# Side-chain replacements in a nanobody against UPF0434 protein MBELCI_0233

Target, MBELCI_0233 from Alphaproteobacteria: MTDDPNLPGDLPPPPVPPVDPIPDPGPDPRAGRAAFDRRMLEALVCPQTQGPLTYDAERQELVSRAANLAYPIRGGIPVMLADEARALE

Starting nanobody: QVQLVESGGGLVQAGGSLRLSCVVSGSSFDSPAMGWYRQAPGKQRELVAAIIFGGMKKYVDSVKGRFTISKDNAKKTVYLQMNSLKPEDTADYFCNLALSLYGDDEVWGQGTQVTVSS

Predicted starting complex, target first:
């Protein structure tokens, strides 16, 4: 996730593997202790249009219909660069 | 309708192992976030492990090195292998699938109880 480069974790060897989460400041019943909060997915938007994306699991892409681009997902990590994206037909 | 059915819970002694299964029915197995959560008595539900975008795995610190999340696309099943179980792992375990990237569009299972005796 390009918006939050500080949250490492535990993944197979991708370009940016997750590592241990940032230490918590104390008990927080809402925060959870994992590096992942599902609401972080809601921050994902197309970098060209700022619009919504659709997940294509079979192709491993995040699709921006407004930009006519499909961004690849590599090792569970979105690569949201236009020159890496597939143009939609 | 998407439905999740958990199984594999039970009573186990500390140091033991269990494998939880979450069978998904009623839709394609295309969730951007698949996970296991747990809730102990008097506590809020917390994430245990998740598979993000079908490949990135996340774990809460207390289970790293002991628990492994995985999936089988052919069986539409998400697994949680729990090794070296401790009494503090005692909880109801719930499977969750996100149905989209945005909003509260998700599905929960009914849960399966894991009890670890000392």
């Amino acid at each position: 996730m390009t918006d939050d480069p500080n949250l490492p974790g535990d993944l197979p060897p991708p370009p940016v593997p997750p590592v241990d989460p940032i230490p918590d400041p104390g008990p927080d019943p809402r925060a959870g202790r994992a590096a992942f909060d599902r609401r972080m997915l809601e921050a994902l938007v197309c970098p060209q249009t700022q619009g919504p994306l659709t997940y294509d699991a079979e192709r491993q892409e995040l699709v921006s219909r407004a930009a006519n681009l499909a961004y690849p997902i590599r090792g569970g990590i979105p690569v949201m660069l236009a020159d890496e994206a597939r143009a939609l037909e | 309708q998407v439905q999740l059915v958990e199984s594999g819970g039970g009573l186990v002694q500390a140091g033991g192992s269990l494998r939880l299964s979450c069978v998904v029915s009623g839709s394609s197995f295309d969730s951007p976030a698949m996970g296991w959560y747990r809730q102990a008595p008097g506590k809020q539900r917390e994430l245990v492990a998740a598979i993000i975008f079908g490949g990135m795995k996340k774990y809460v610190d207390s289970v790293k090195g002991r628990f492994t999340i995985s999936k089988d696309n052919a069986k539409k099943t998400v697994y949680l292998q729990m090794n070296s179980l401790k009494p503090e792992d005692t909880a109801d375990y719930f499977c969750n699938l996100a149905l989209s990237l945005y909003g509260d569009d998700e599905v929960w299972g009914q849960g399966t109880q894991v009890t670890v005796s000392s």

The site comprised the target's helical R38, L41 and E42, strand residues including Y55, L62 and I73, and adjoining loops. Binder F53 in CDR2 sat among largely hydrophobic residues, while CDR3 lay along target R38, E42 and L53. Numbering is sequential along each chain, without an antibody scheme.

All structures and binding effects are computed estimates that await experimental confirmation. Each design was built on, and compared with, the best so far, called the incumbent.

## 1. K58E

Binder K58 in CDR2 packed against target F36. The predicted affinity conferred by K58E exceeded that of the starting design, and the replacement was kept. E58 still touched F36, while in a shifted pose binder L101 gained target Y55 and binder M56 lost target I77. No new charge pair explained the improvement.

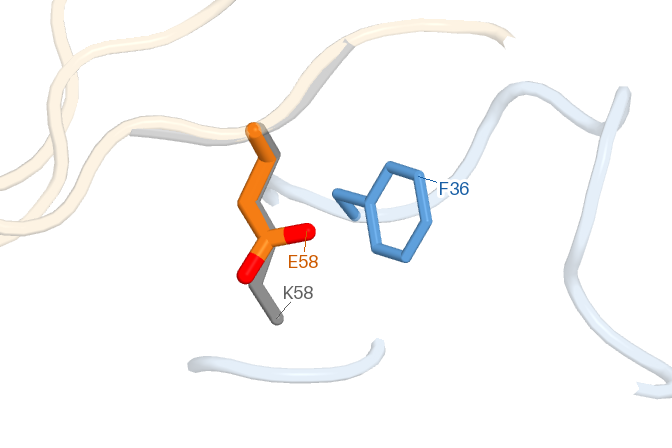
K58E beside target F36, with the old side chain gray, the new one orange and target residues blue. These views use one predicted model apiece and draw its polar contacts as dashes; the text follows the consensus of the predictions, so the two can differ.

## 2. E58K/L101Y

Binder E58 contacted target F36, and L101 in CDR3 rested on target L53, T54 and Y55. This design was predicted to bind far more weakly than the incumbent. No reliable pose emerged. It differed from the starting sequence only by L101Y, suggesting that tyrosine fitted the leucine's place poorly.

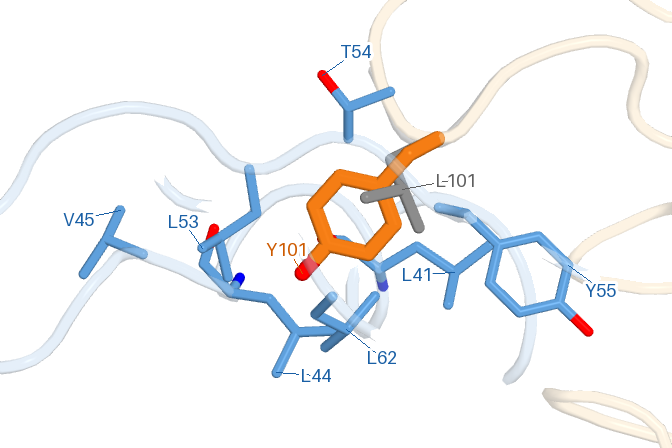
L101Y overlaid on the earlier pose, near target L53, T54 and Y55.

## 3. G54L

Binder G54 in CDR2 only grazed target Y55. With G54L, the modelled hold on the target loosened greatly. The binder's placement became uncertain, leaving no contacts to explain the loss.

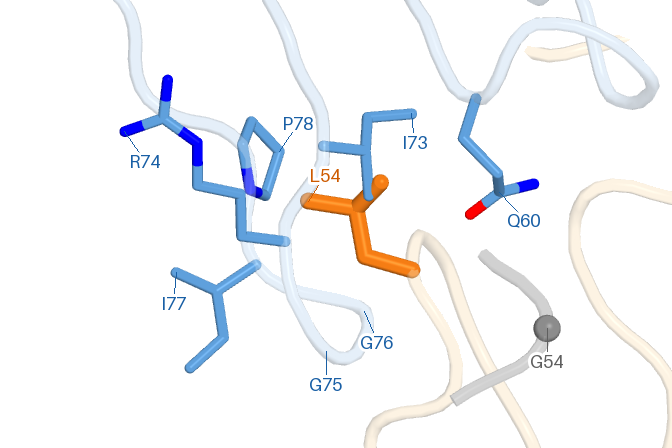
G54L overlaid on the earlier pose, near target Q60 and I73 through P78.

## 4. G103F

The backbone of binder G103 in CDR3 hydrogen-bonded to target R38 and E42. The computed affinity with G103F trailed that of the incumbent. F103 packed against target R38, R39 and E42 but kept only the E42 bond, and binder L101 left target T54 and Y55. These losses may have outweighed the added packing.

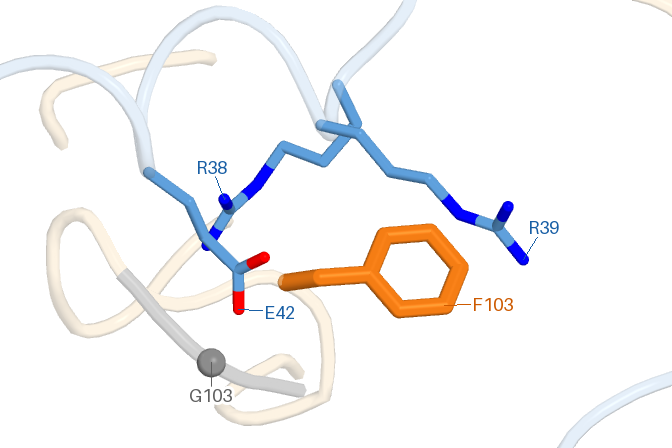
G103F with target R38, R39 and E42.

## 5. E106H

Binder E106 in CDR3 formed a salt bridge with target R38. The E106H design was expected to bind much more weakly than the incumbent. H106 found no stable partner, binder D105 lost its backbone bond to R38, and binder L101 lost target T54 and Y55. The carboxylate probably helped anchor CDR3, which a mostly neutral histidine could not do.

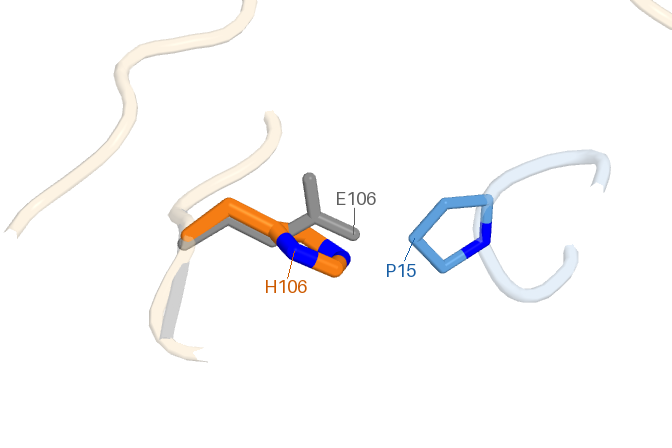
E106H with target P15.

## 6. S31I/L97Y

Binder S31 in CDR1 brushed target Y55, and L97 in CDR3 had no lasting target contact. With S31I/L97Y, the predicted grip loosened. Neither larger side chain added contacts, and binder D30 came near target D56. Repulsion between these acids may have contributed, but neither replacement could be singled out.

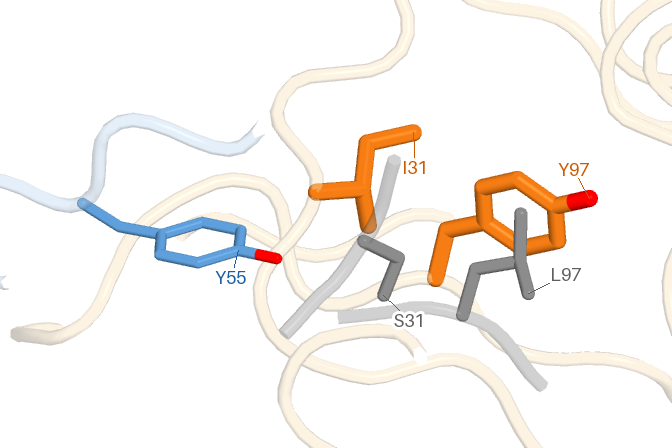
S31I/L97Y with target Y55.

## 7. A33W/G55E

Binder A33 in CDR1 lightly touched target L41, as binder G55 in CDR2 did target G75 and G76. The predicted affinity conferred by A33W/G55E surpassed that of the incumbent, and both replacements were carried forward. W33 packed against target D37, R38 and L41, and E55 against target G75. In the shifted pose, binder S100 lost its backbone bond to R38, and binder D104 moved away from like-charged target E42. Broader packing and less repulsion plausibly helped, although the replacements were not tested separately.

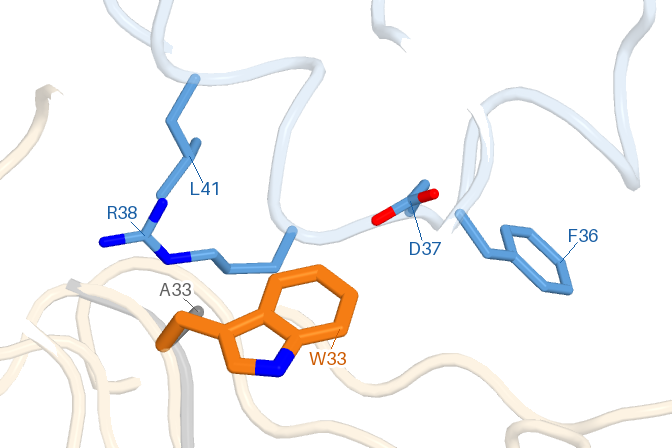
A33W with target F36, D37, R38 and L41.

## 8. G103Y

Binder G103 now hydrogen-bonded through its backbone to target R38. The G103Y design was computed to bind about as strongly as the incumbent, which was retained. Y103 kept that bond and packed against target R38 and R39, while binder L101 gained a backbone bond with target E42. However, binder Y102 lost target P52 and its bonds to the target L44 and L53 backbone. Gains and losses apparently cancelled.

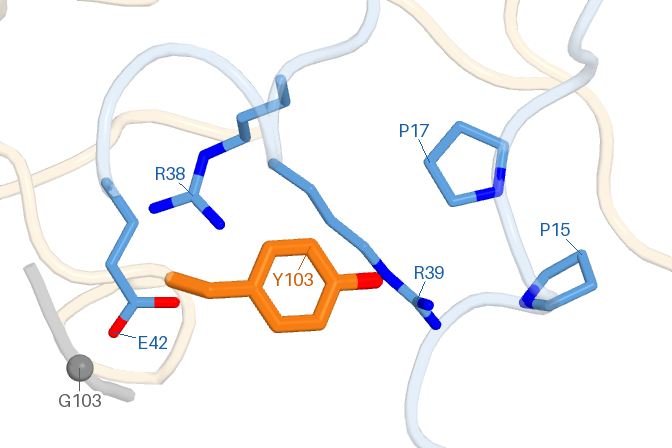
G103Y with target R38, R39 and E42.

## 9. F53V/Y59W

Binder F53 packed against target L41, L44, Y55, L62, I73, G76 and P78, with backbone bonds to Y55 and Q60. Binder Y59 in CDR2 lacked a steady contact. With F53V/Y59W, the modelled hold loosened sharply. V53 retained only Y55, I73 and G76, and W59 merely skimmed target F36. Valine was probably too small for the pocket, though its effect was not isolated.

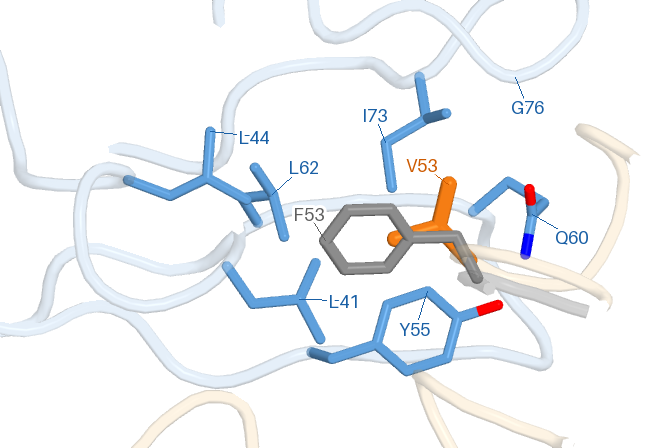
F53V with target L41, L44, Y55, L62 and I73.

## 10. G54D/L101K

Binder G54 grazed target Y55, and binder L101 packed against target L53 and Y55. The expected affinity with G54D/L101K fell far below that of the incumbent. D54 scarcely touched target Y55 and Q60, K101 scarcely touched target L53 and T54, and binder Y102 lost both bonds to the target backbone. A charge at position 101 may have suited this hydrophobic surface poorly, but G54D could also have contributed.

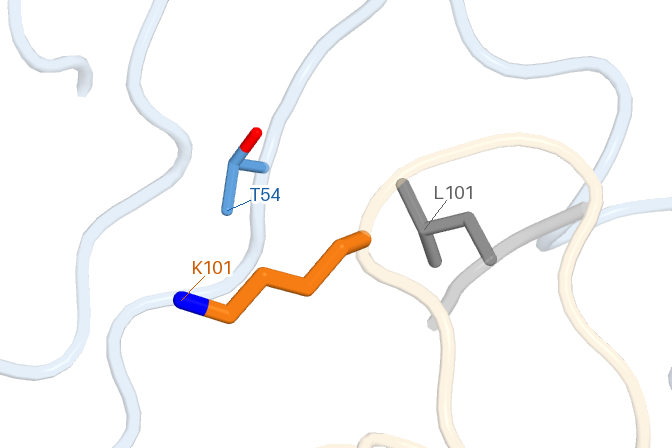
L101K with target T54.

## 11. D30Y/Y59F

Binder D30 in CDR1 lay against target A57, while binder Y59 had no persistent partner. This design was predicted to bind about as well as the incumbent, and was not adopted. Although the pose shifted, Y30 still touched A57 and F59 remained unengaged, so the contacts offered no advantage.

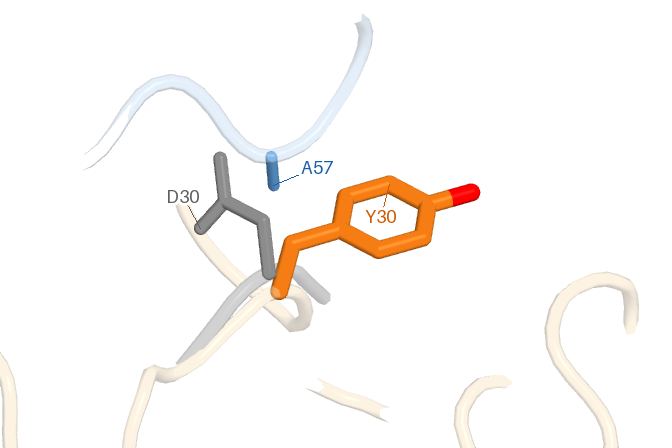
D30Y with target A57.

## 12. P32A/G103L

Binder P32 in CDR1 packed against target Y55, and the binder G103 backbone bonded to target R38. With P32A/G103L, the computed hold weakened. A32 kept Y55, and L103 packed against target R38 and E42, its backbone now bonding to E42. Binder L101 and Y102 gained backbone bonds to R38. These contacts did not explain the decline.

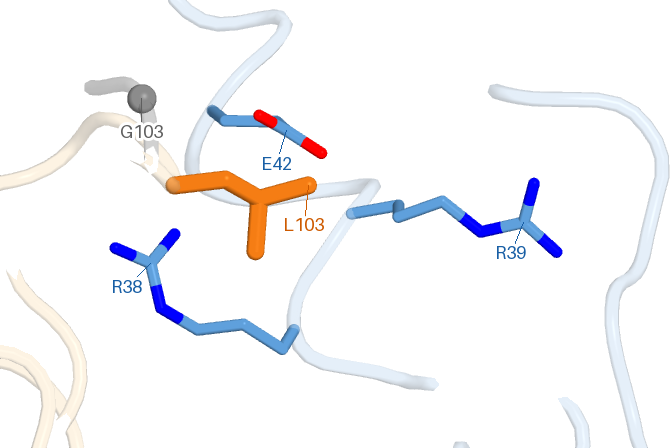
G103L with target R38, R39 and E42.

## 13. W33E/L101Y

Binder W33 covered target D37, R38 and L41, and binder L101 contacted target L53 and Y55. The predicted affinity conferred by W33E/L101Y trailed the incumbent's by a wide margin. E33 formed a salt bridge with target R33, and Y101 moved to target L44. Binder Y102 gained target V45 but lost target E42 and both bonds to the target backbone. The new charge pair apparently could not offset the disrupted packing.

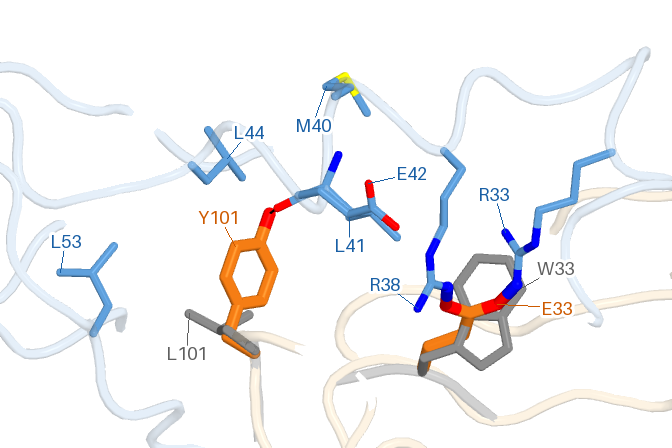
W33E/L101Y with target R33, R38, L41 and L44.

## 14. F53M/M56N

Binder F53 occupied its hydrophobic pocket, and M56 in CDR2 touched target G76. This design was modelled as binding more weakly than the incumbent. M53 preserved both backbone bonds and most packing but lost target L41 and L44. N56 kept G76, and binder S100 regained its bond to target R38. Methionine may have filled the pocket less completely than the ring, although M56N was a confounding change.

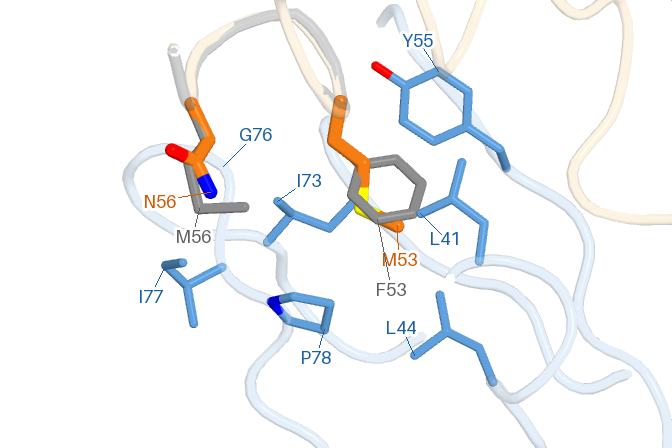
F53M/M56N with target L41, L44, Y55, I73 and G76.

## 15. P32Y/F53L

Binder P32 and F53 both contacted target Y55, with F53 extending across the pocket. With P32Y/F53L, the predicted hold loosened markedly. Y32 kept Y55, reached target L41 and hydrogen-bonded to target R38, while the binder G54 backbone bonded to Y55. L53 of the binder, however, lost target L41, L44, L62 and the Q60 bond. Incomplete filling was again a likely cause, though not an isolated one.

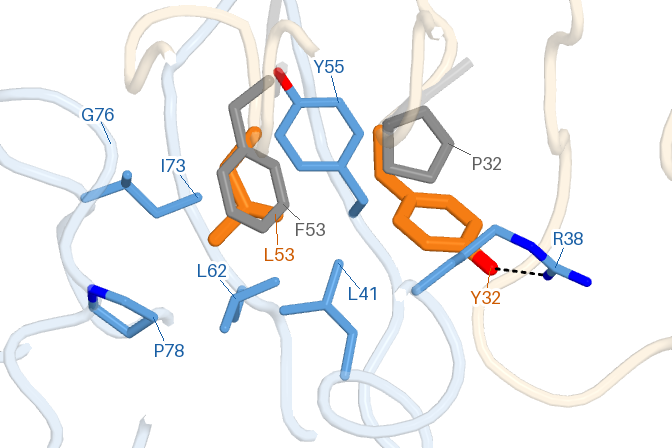
P32Y/F53L with target R38, L41, Y55, L62 and I73.

## 16. G54L/M56R

Binder G54 was in marginal contact with target Y55, and binder M56 packed against target G76. The computed affinity with G54L/M56R exceeded that of the incumbent, and both replacements were kept. L54 brushed target Y55, A57 and Q60, while R56 packed against target G76 and I77. In the shifted pose, binder E55 hydrogen-bonded to the target G75 and G76 backbone, plausibly securing CDR2. Since G54L alone had fared badly in design 3, its effect seemed to depend on the surrounding sequence.

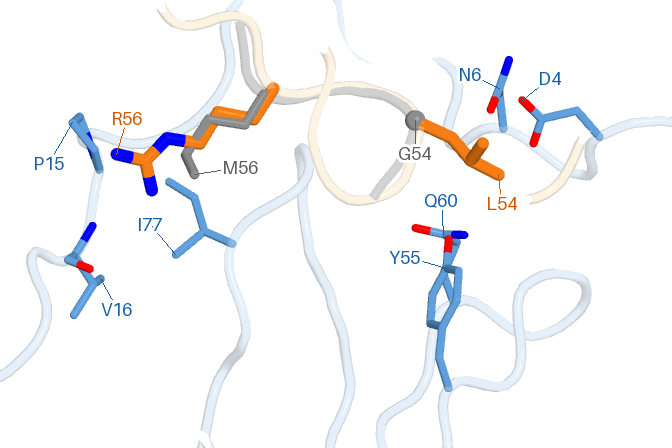
G54L/M56R with target Y55, Q60 and I77.

## What the target wants from a binder

Design 16 was the best overall. It carried A33W/G54L/G55E/M56R/K58E and was predicted, with a confidently modelled interface, to bind far more strongly than the starting nanobody.

Final nanobody: QVQLVESGGGLVQAGGSLRLSCVVSGSSFDSPWMGWYRQAPGKQRELVAAIIFLERKEYVDSVKGRFTISKDNAKKTVYLQMNSLKPEDTADYFCNLALSLYGDDEVWGQGTQVTVSS

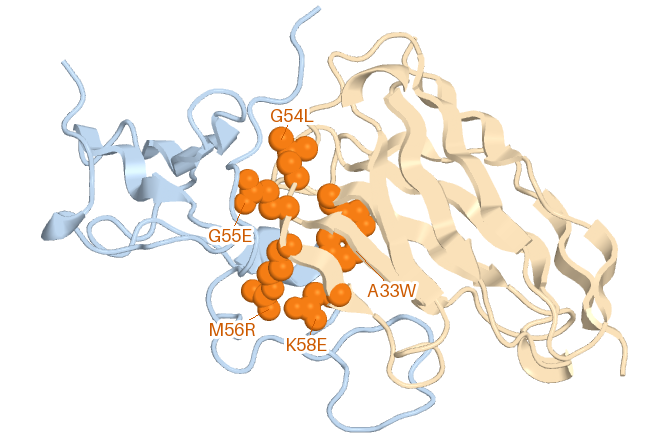
The final complex, with the target pale blue, the binder pale orange and the changed side chains as orange spheres.

The predictions favored phenylalanine at binder position 53, spanning the pocket from target L41 and L44 to I73 and P78. In CDR3 they favored leucine at 101 against target L53 and Y55, tyrosine at 102 bonding to the target backbone, and an acid at 106 paired with target R38. They also favored binder E58 beside target F36 and, as parts of paired replacements, W33 against target D37, R38 and L41, and L54, E55 and R56, the last two along the target G75–I77 loop.

The predictions argued against designs with nonaromatic residues at binder position 53, tyrosine or lysine at 101, or no acid at 106. Enlarging binder G103 brought no predicted gain, and added contacts did not pay off when the existing anchors were loosened.